Side-chain swaps in a minibinder against SsuR

The binding site on SsuR, an HTH-type transcriptional regulator from Burkholderia cenocepacia, poses a problem of mixed chemistry. Nonpolar side chains lie among exposed backbone groups and charges of both signs, so a binder must cover the greasy patches without stranding polar atoms. The binder here is a helical protein of 66 residues. All structures and binding outcomes come from computation, and none is measured.

Target sequence: MNFQQLRFVREAVRQNMNLTEVANVLYTSQSGVSKQIKDLEDELGVDIFIRRGKRLTGLTEPGKAVHQLIERMLLDAENLRRVARQFADQDSGHLVVATTHTQARYALPKVIRQFTDVFPKVHLALRQGSPQQIAQMILNGEADLGISTEALDRYPDIVTFPCYSWHHTVVVPKGHPLVGRENLTLEEIAEYPIITYDQDFTGRSHIDQAFTQAGAVPDVVLTAIDADVIKTYVELGMGIGVVAAMAYDPQRDTGLVALDTQHLFEASTTRVGLRKGAFLRAYAYRLIEMFAPHLNEAEIAGLLREAV

Starting binder: PSEAQRQYAADVEYLSPTGPQLLRITRELLEAGDYDGGRLVYRIFLRNQAAFQRRIARLEREIAAE

The two are predicted to dock like this:
């Protein structure tokens, strides 16, 4: 048994049993992948995969249990390397943060500046994506941590920690009829065409829930994944915008007015997500503390060990 | 002025320049050969027109009831 055989099993599951894709991802031949998986099955005395002819079609019952153990073993192999690097060179390395456009654009810049001042030898990479893509980057080890909404809570192999709460707000062009109105309701807001986030992005479900609970049906005429695009089309007069409140800056967004509407939307929570059982470098904990000062390394590390 | 009268005036004041702006953008996109973009903006113009038309009709009824 060797780690290459374990990687082939893991990748076969990730690639939906397509061994040609496994070979492509891992820079080897399909026949070599197939042979190594078969050799592992022979050594273990059980079939991991169900076969139809020469094709793999799924996991056997023992294959499900073996696959879970293989995932843990490969995670611990990664942890071993991270521990070694931490002792060998405490202040250098790579840190990959998977996040949303909203967090990368409006929440992280001050934190990133602070981090790079303290850790100039750490190569920091921001990877942007949907909540599902962020979760996959965490689970696959492509990112060391993710920053997103409550949506990360859906993934049982991700442990999440709350960072801060925020609300959506309504932004309109200067001179819009809603400017200066007191006690606005979602029914009044729904009378105008709306520009907001795509499904699954930046708390869109809380926006939809708010209108449903108010008995209003919003006319969403345009959607985007980021607030910069939303605001651009609002400024052109194409509708009114619903954005995360941090996306509005009166110093920069001089063509827009934010309405007093944050209380009309349920609070959303930004969360840090970590893979269960992962070892984090000291500088990764320092980034988390800079982003969310109420979180501390001892508590996070303890919960990561318990969540296994 | 009543609240309905103030809202009526604000709607008219806002729509007067905004409608022509969306039509201008529509024409520019069509002239540039961006027919998908032009159709999108024109449909949004129509949805804005319909929204304000419904509001104006409601506000006129409220004013008449005063």
């Amino acid at each position: 048994m060797n780690f290459q055989q374990l990687r082939f099993v893991r990748e076969a599951v990730r690639q939906n049993m397509n061994l040609t894709e496994v070979a492509n991802v891992l820079y080897t031949s399909q026949s070599g992948v197939s042979k190594q998986i078969k050799d592992l099955e022979d050594e273990l005395g059980v079939d991991i995969f169900i076969r139809r002819g020469k094709r793999l079609t799924g996991l056997t019952e023992p294959g499900k249990a073996v696959h879970q153990l293989i995932e843990r073993m490969l995670l611990d192999a990664e942890n071993l390397r991270r521990v070694a690097r931490q002792f060998a060179d405490q202040d250098s390395g790579h840190l990959v943060v998977a996040t949303t456009h909203t967090q990368a654009r409006y929440a992280l810049p001050k934190v990133i500046r602070q981090f790079t001042d303290v850790f100039p030898k750490v190569h920091l990479a921001l990877r942007q994506g949907s909540p599902q893509q962020i979760a996959q980057m965490i689970l696959n080890g492509e990112a060391d941590l993710g920053i997103s909404t409550e949506a990360l809570d859906r993934y049982p192999d991700i442990v999440t920690f709350p960072c801060y709460s925020w609300h959506h707000t309504v932004v309109v062009p200067k001179g819009h009829p809603l400017v200066g109105r007191e006690n606005l309701t979602l029914e009044e807001i729904a009378e105008y065409p709306i520009i907001t986030y795509d499904q699954d992005f930046t708390g869109r479900s809380h926006i939809d829930q708010a209108f449903t609970q108010a008995g209003a049906v919003p006319d969403v005429v345009l959607t985007a994944i980021d607030a910069d695009v939303i605001k651009t089309y609002v400024e052109l007069g194409m509708g009114i915008g619903v954005v995360a409140a941090m996306a509005y800056d009166p110093q920069r967004d001089t063509g827009l007015v934010a309405l007093d509407t944050q209380h009309l939307f349920e609070a959303s929570t930004t969360r840090v997500g970590l893979r269960k059982g992962a070892f984090l470098r000291a500088y990764a904990y320092r980034l988390i503390e800079m982003f969310a000062p109420h979180l501390n390394e001892a508590e996070i590390a303890g919960l990561l060990r318990e969540a296994v | 002025p009543s609240e309905a009268q103030r809202q009526y005036a604000a709607d008219v004041e806002y729509l007067s320049p905004t409608g022509p702006q969306l039509l201008r953008i529509t024409r520019e996109l069509l002239e540039a050969g961006d027919y998908d973009g032009g159709r999108l903006v024109y449909r949004i113009f129509l949805r804005n027109q319909a929204a304000f038309q419904r509001r104006i009709a409601r506000l006129e009824r409220e004013i008449a009831a005063e």

In the starting model, binder helix 1 runs past target P173, H176, P177, R181 and the L236–M238 segment. Helix 2 meets target E191, Y192, P193, D219, V221 and M238. Every swap is in the binder, and each variant is built on and compared with the current lead, initially the starting design.

1. Following D11Q+Q21H+L40A, the binder is predicted to bind far more weakly. Beforehand, binder D11 grazes target P177 and Y192, Q21 hydrogen-bonds to the backbone of target L236, and L40 brushes target L222. The variant has no reliable bound arrangement, so its contacts cannot be read and no single swap can be blamed. The starting design remains the lead.

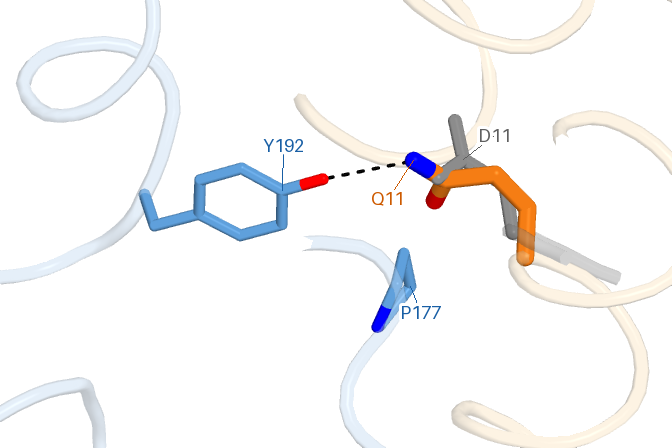
D11Q beside target P177 and Y192, with the old side chain in gray, the new one in orange and target residues in blue. Each close-up shows one of several predicted models, with close polar atoms joined by dashes; a bond that most other predictions lack is treated as absent in the text.

2. The R47H variant is a much weaker predicted binder than the current lead. In helix 2, R47 forms a salt bridge with target D219 and lies against target V221. Histidine touches both but offers D219 only a hydrogen bond, and binder I44 loses contact with V221. These changes may be costly in this background, and the variant is dropped.

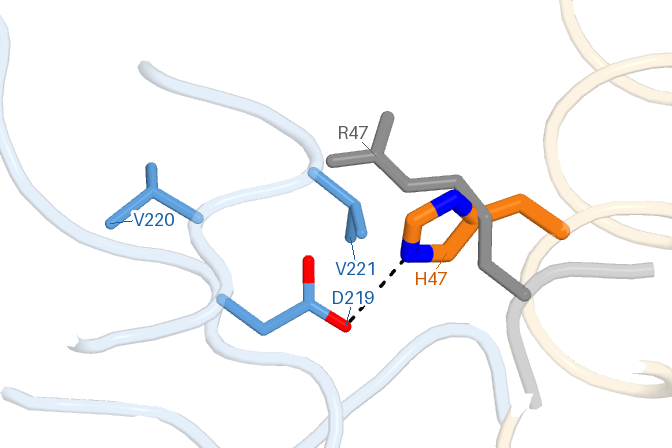
R47H with target D219, V220 and V221.

3. Computed against the current lead, Q21R is positive for binding. Glutamine and arginine at this helix 1 position both hydrogen-bond to the backbone of target L236, so the contacts do not explain the gain. Arginine's charged group may simply be a better donor to a backbone carbonyl. Q21R is carried forward.

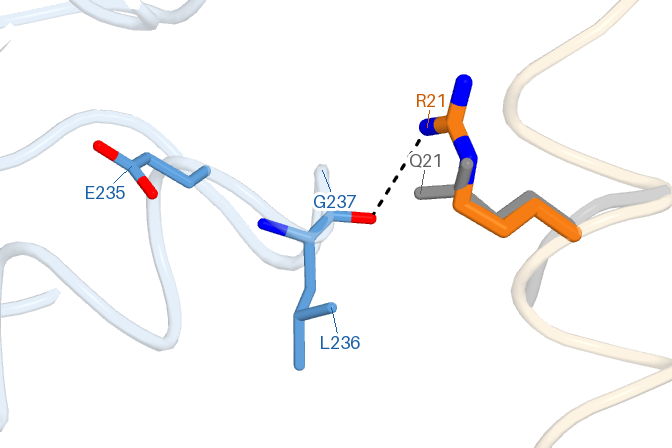
Q21R with target E235, L236 and G237.

4. With D11E in place, the binder is predicted to outperform the current lead. Aspartate hardly reaches target P177 and Y192, whereas glutamate, one methylene longer, rests against both and hydrogen-bonds to Y192. Helix 2 also adjusts: binder F52 leaves Y192, while binder R55 trades its salt bridge with target E191 for a hydrogen bond to that residue's backbone and no longer sits close to the like charge of target R181. The extra reach probably drives the gain, and D11E joins the lead.

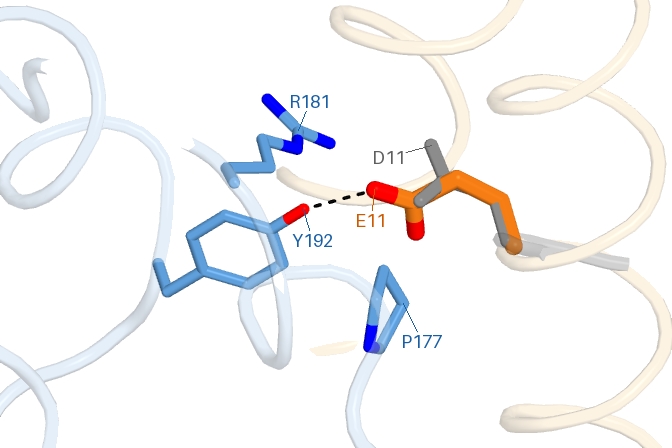
D11E with target P177, R181 and Y192.

5. L22E+R47I+R58Q is predicted to be highly unfavorable for binding. In the lead, binder L22 covers target G237 and M238, while R47 and R58 form salt bridges with target D219 and E191, respectively. The variant cannot be placed on the target with confidence. Putting a charge on a nonpolar patch and removing the ion pairs are both plausible causes, but their effects cannot be separated. None of these swaps is kept.

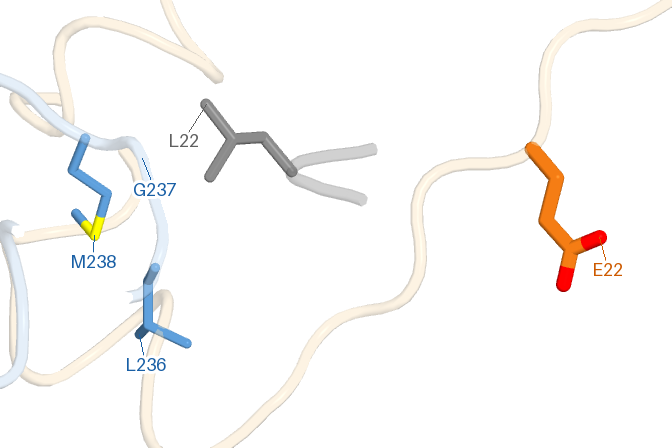
L22E overlaid on the earlier design's pose, with target L236, G237 and M238.

6. For L22Q, the computed verdict is a severely impaired binder. Like leucine, glutamine touches target M238, and it forms a hydrogen bond to the backbone of target G237. Binder V41 settles against M238, but binder R21 loses its bond to target L236. The new polar contact seems a poor substitute for leucine's hydrophobic cover, and L22 stays.

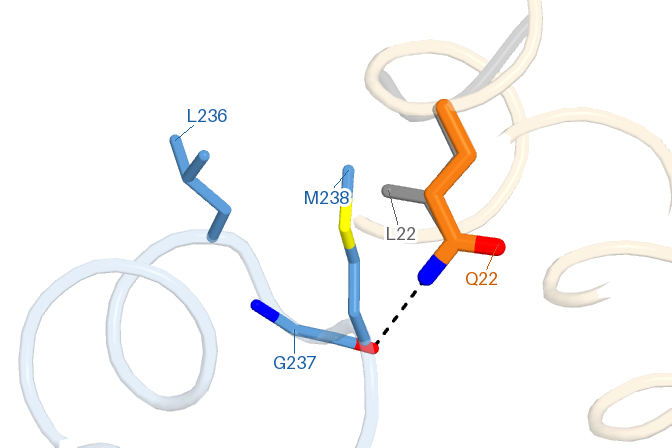
L22Q with target L236, G237 and M238.

7. Following Y8R, predicted binding is far weaker. Y8, in helix 1, has no persistent contact with the target, and the variant yields no dependable docked model, so contacts leave the result unexplained. Repulsion from nearby target R181 or a disturbance of the binder's own fold is conceivable, but neither is shown. The lead retains Y8.

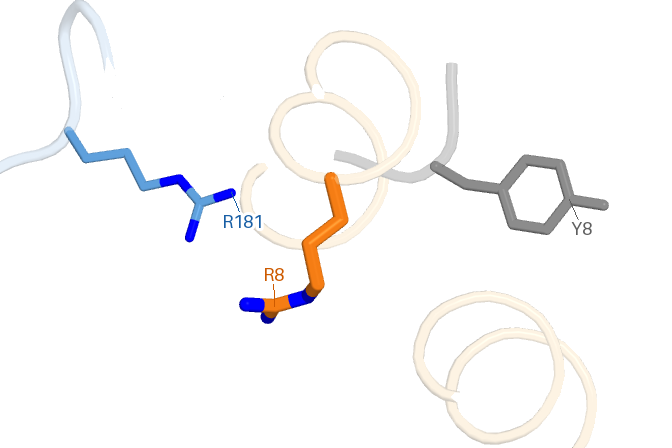
Y8R overlaid on the earlier design's pose, with target R181.

8. The E11K variant is a far weaker predicted binder than the current lead. Binder E11 lies against target P177 and Y192 and hydrogen-bonds to the tyrosine. With lysine, no convincing complex emerges. Lysine has ample length, but it cannot accept a hydrogen bond and would bring positive charge near target R181, which suggests that this position needs acidity as well as reach. E11 is retained.

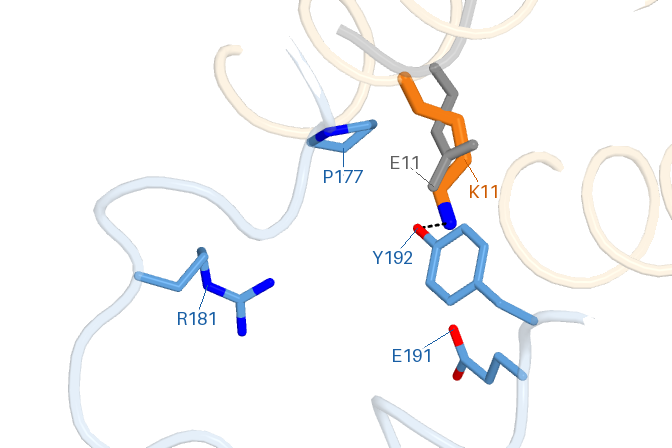
E11K with target P177, R181, E191 and Y192.

9. Computed against the current lead, L22A is strongly negative for binding. Leucine spans target G237 and M238, while alanine makes no lasting target contact. Binder V41 again meets M238, without making up the loss. Together with L22Q, this suggests that position 22 needs both bulk and nonpolar character. The lead is unchanged.

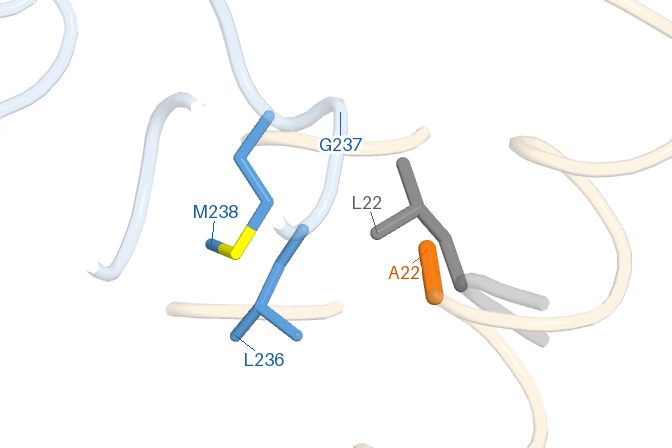
L22A with target L236, G237 and M238.

10. With V41Q in place, the binder is predicted to underperform the current lead. Valine in helix 2 only skims target M238, and glutamine makes fuller contact with it. More contact is evidently not enough, perhaps because the amide gives up water beside a nonpolar side chain without finding a hydrogen-bond partner. V41 stays.

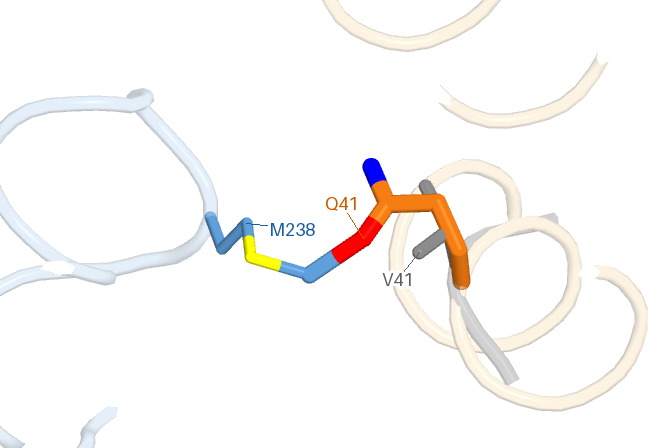
V41Q with target M238.

11. N48E is predicted to be very unfavorable for binding. In helix 2, N48 sits against target P193 and hydrogen-bonds to the backbone of target M238. Glutamate keeps the proline contact but loses the bond, and binder A51 comes away from P193. The likely explanation is that asparagine donates to a backbone carbonyl, which a longer, charged carboxylate cannot do. The swap is discarded.

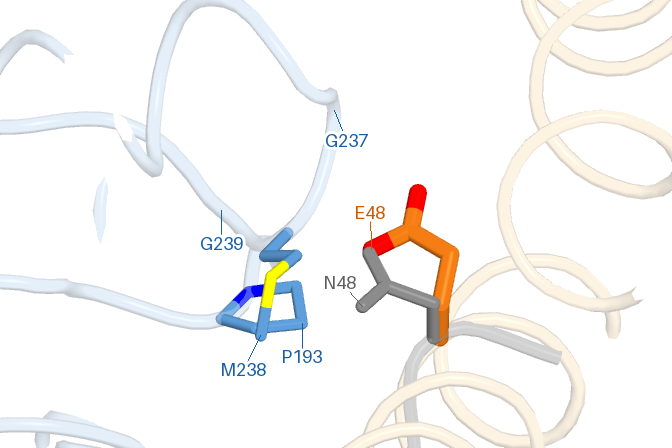
N48E with target P193, G237, M238 and G239.

12. For Y14H+L22Y+V41Y, the computed verdict is a greatly impaired binder. In the lead, binder Y14 lies across target P173, H176 and P177, L22 covers target G237 and M238, and V41 lightly touches M238. The variant's position on the target is unresolved. The new tyrosines may crowd M238, and histidine may cover the prolines less well, but no swap is isolated. The lead stands.

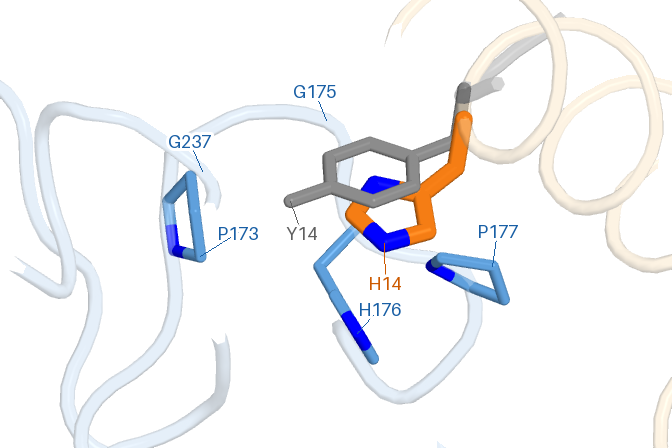
Y14H with target P173, G175, H176, P177 and G237.

13. Following A10G, the binder is predicted to bind more weakly. The methyl group of A10 rests on target P177, and glycine keeps only a marginal contact. Loss of this small nonpolar contact, possibly compounded by glycine's tendency to loosen a helix, would account for the decline. A10 is kept.

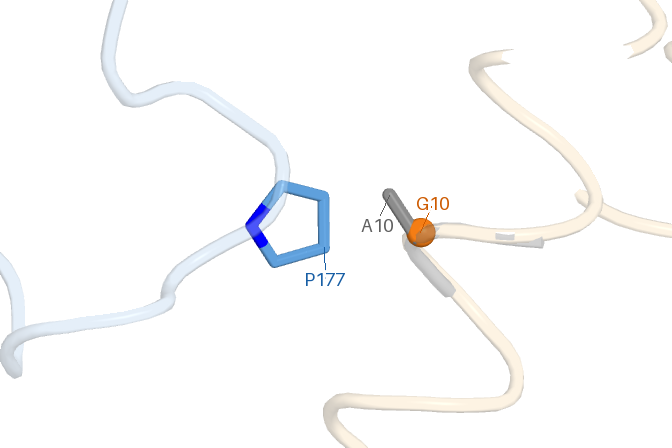
A10G with target P177.

14. The R39E+R47H+R55I variant is a stronger predicted binder than the current lead. All three swaps lie in helix 2. Position 39 has no stable target contact with either side chain. H47 again replaces the salt bridge to target D219 with a hydrogen bond, while touching D219 and V221. I55 gives up arginine's bond to the backbone of target E191 but still lies against E191 and Y192. Less positive charge or better nonpolar cover of Y192 may help, though no swap can be credited individually. Since R47H alone is strongly unfavorable in the starting design, either its effect depends on the background or the other swaps outweigh it. All three are carried forward.

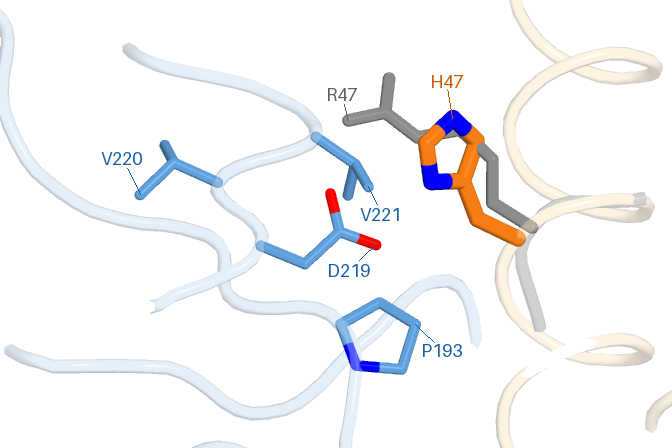
R47H with target P193, D219, V220 and V221.

The best design overall is D11E+Q21R+R39E+R47H+R55I, predicted to bind far better than the starting design. In its confidently modelled interface, binder E11 also forms a salt bridge with target R181, and binder I25 contacts target L236.

Final binder: PSEAQRQYAAEVEYLSPTGPRLLRITRELLEAGDYDGGELVYRIFLHNQAAFQRIIARLEREIAAE

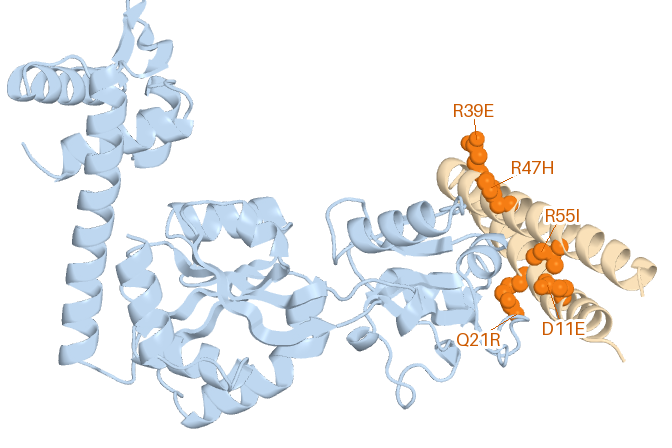
The whole final complex, with the target in pale blue, the binder in pale orange and side chains that differ from the start as orange spheres.

On binder helix 1, the predictions favor a long acidic side chain at position 11, reaching target Y192 and R181, and arginine over glutamine at 21, bonding to the target L236 backbone. They favor leucine at 22 over target G237 and M238, and alanine at 10 against target P177. Binder Y14 also covers that proline loop, although it is never varied alone.

On helix 2, they favor asparagine at 48 for the target M238 backbone and valine over glutamine at 41. The final model also uses binder I44 against target V221 and M238, and R58 paired with target E191. Binder H47 and I55 are supported only in combination with E39.

The predictions disfavor a small or polar residue at binder position 22, glycine at 10, lysine at 11, arginine at 8 and glutamate at 48. Around target M238, they favor nonpolar cover together with the existing backbone hydrogen bonds, and the added polar contacts bring no benefit.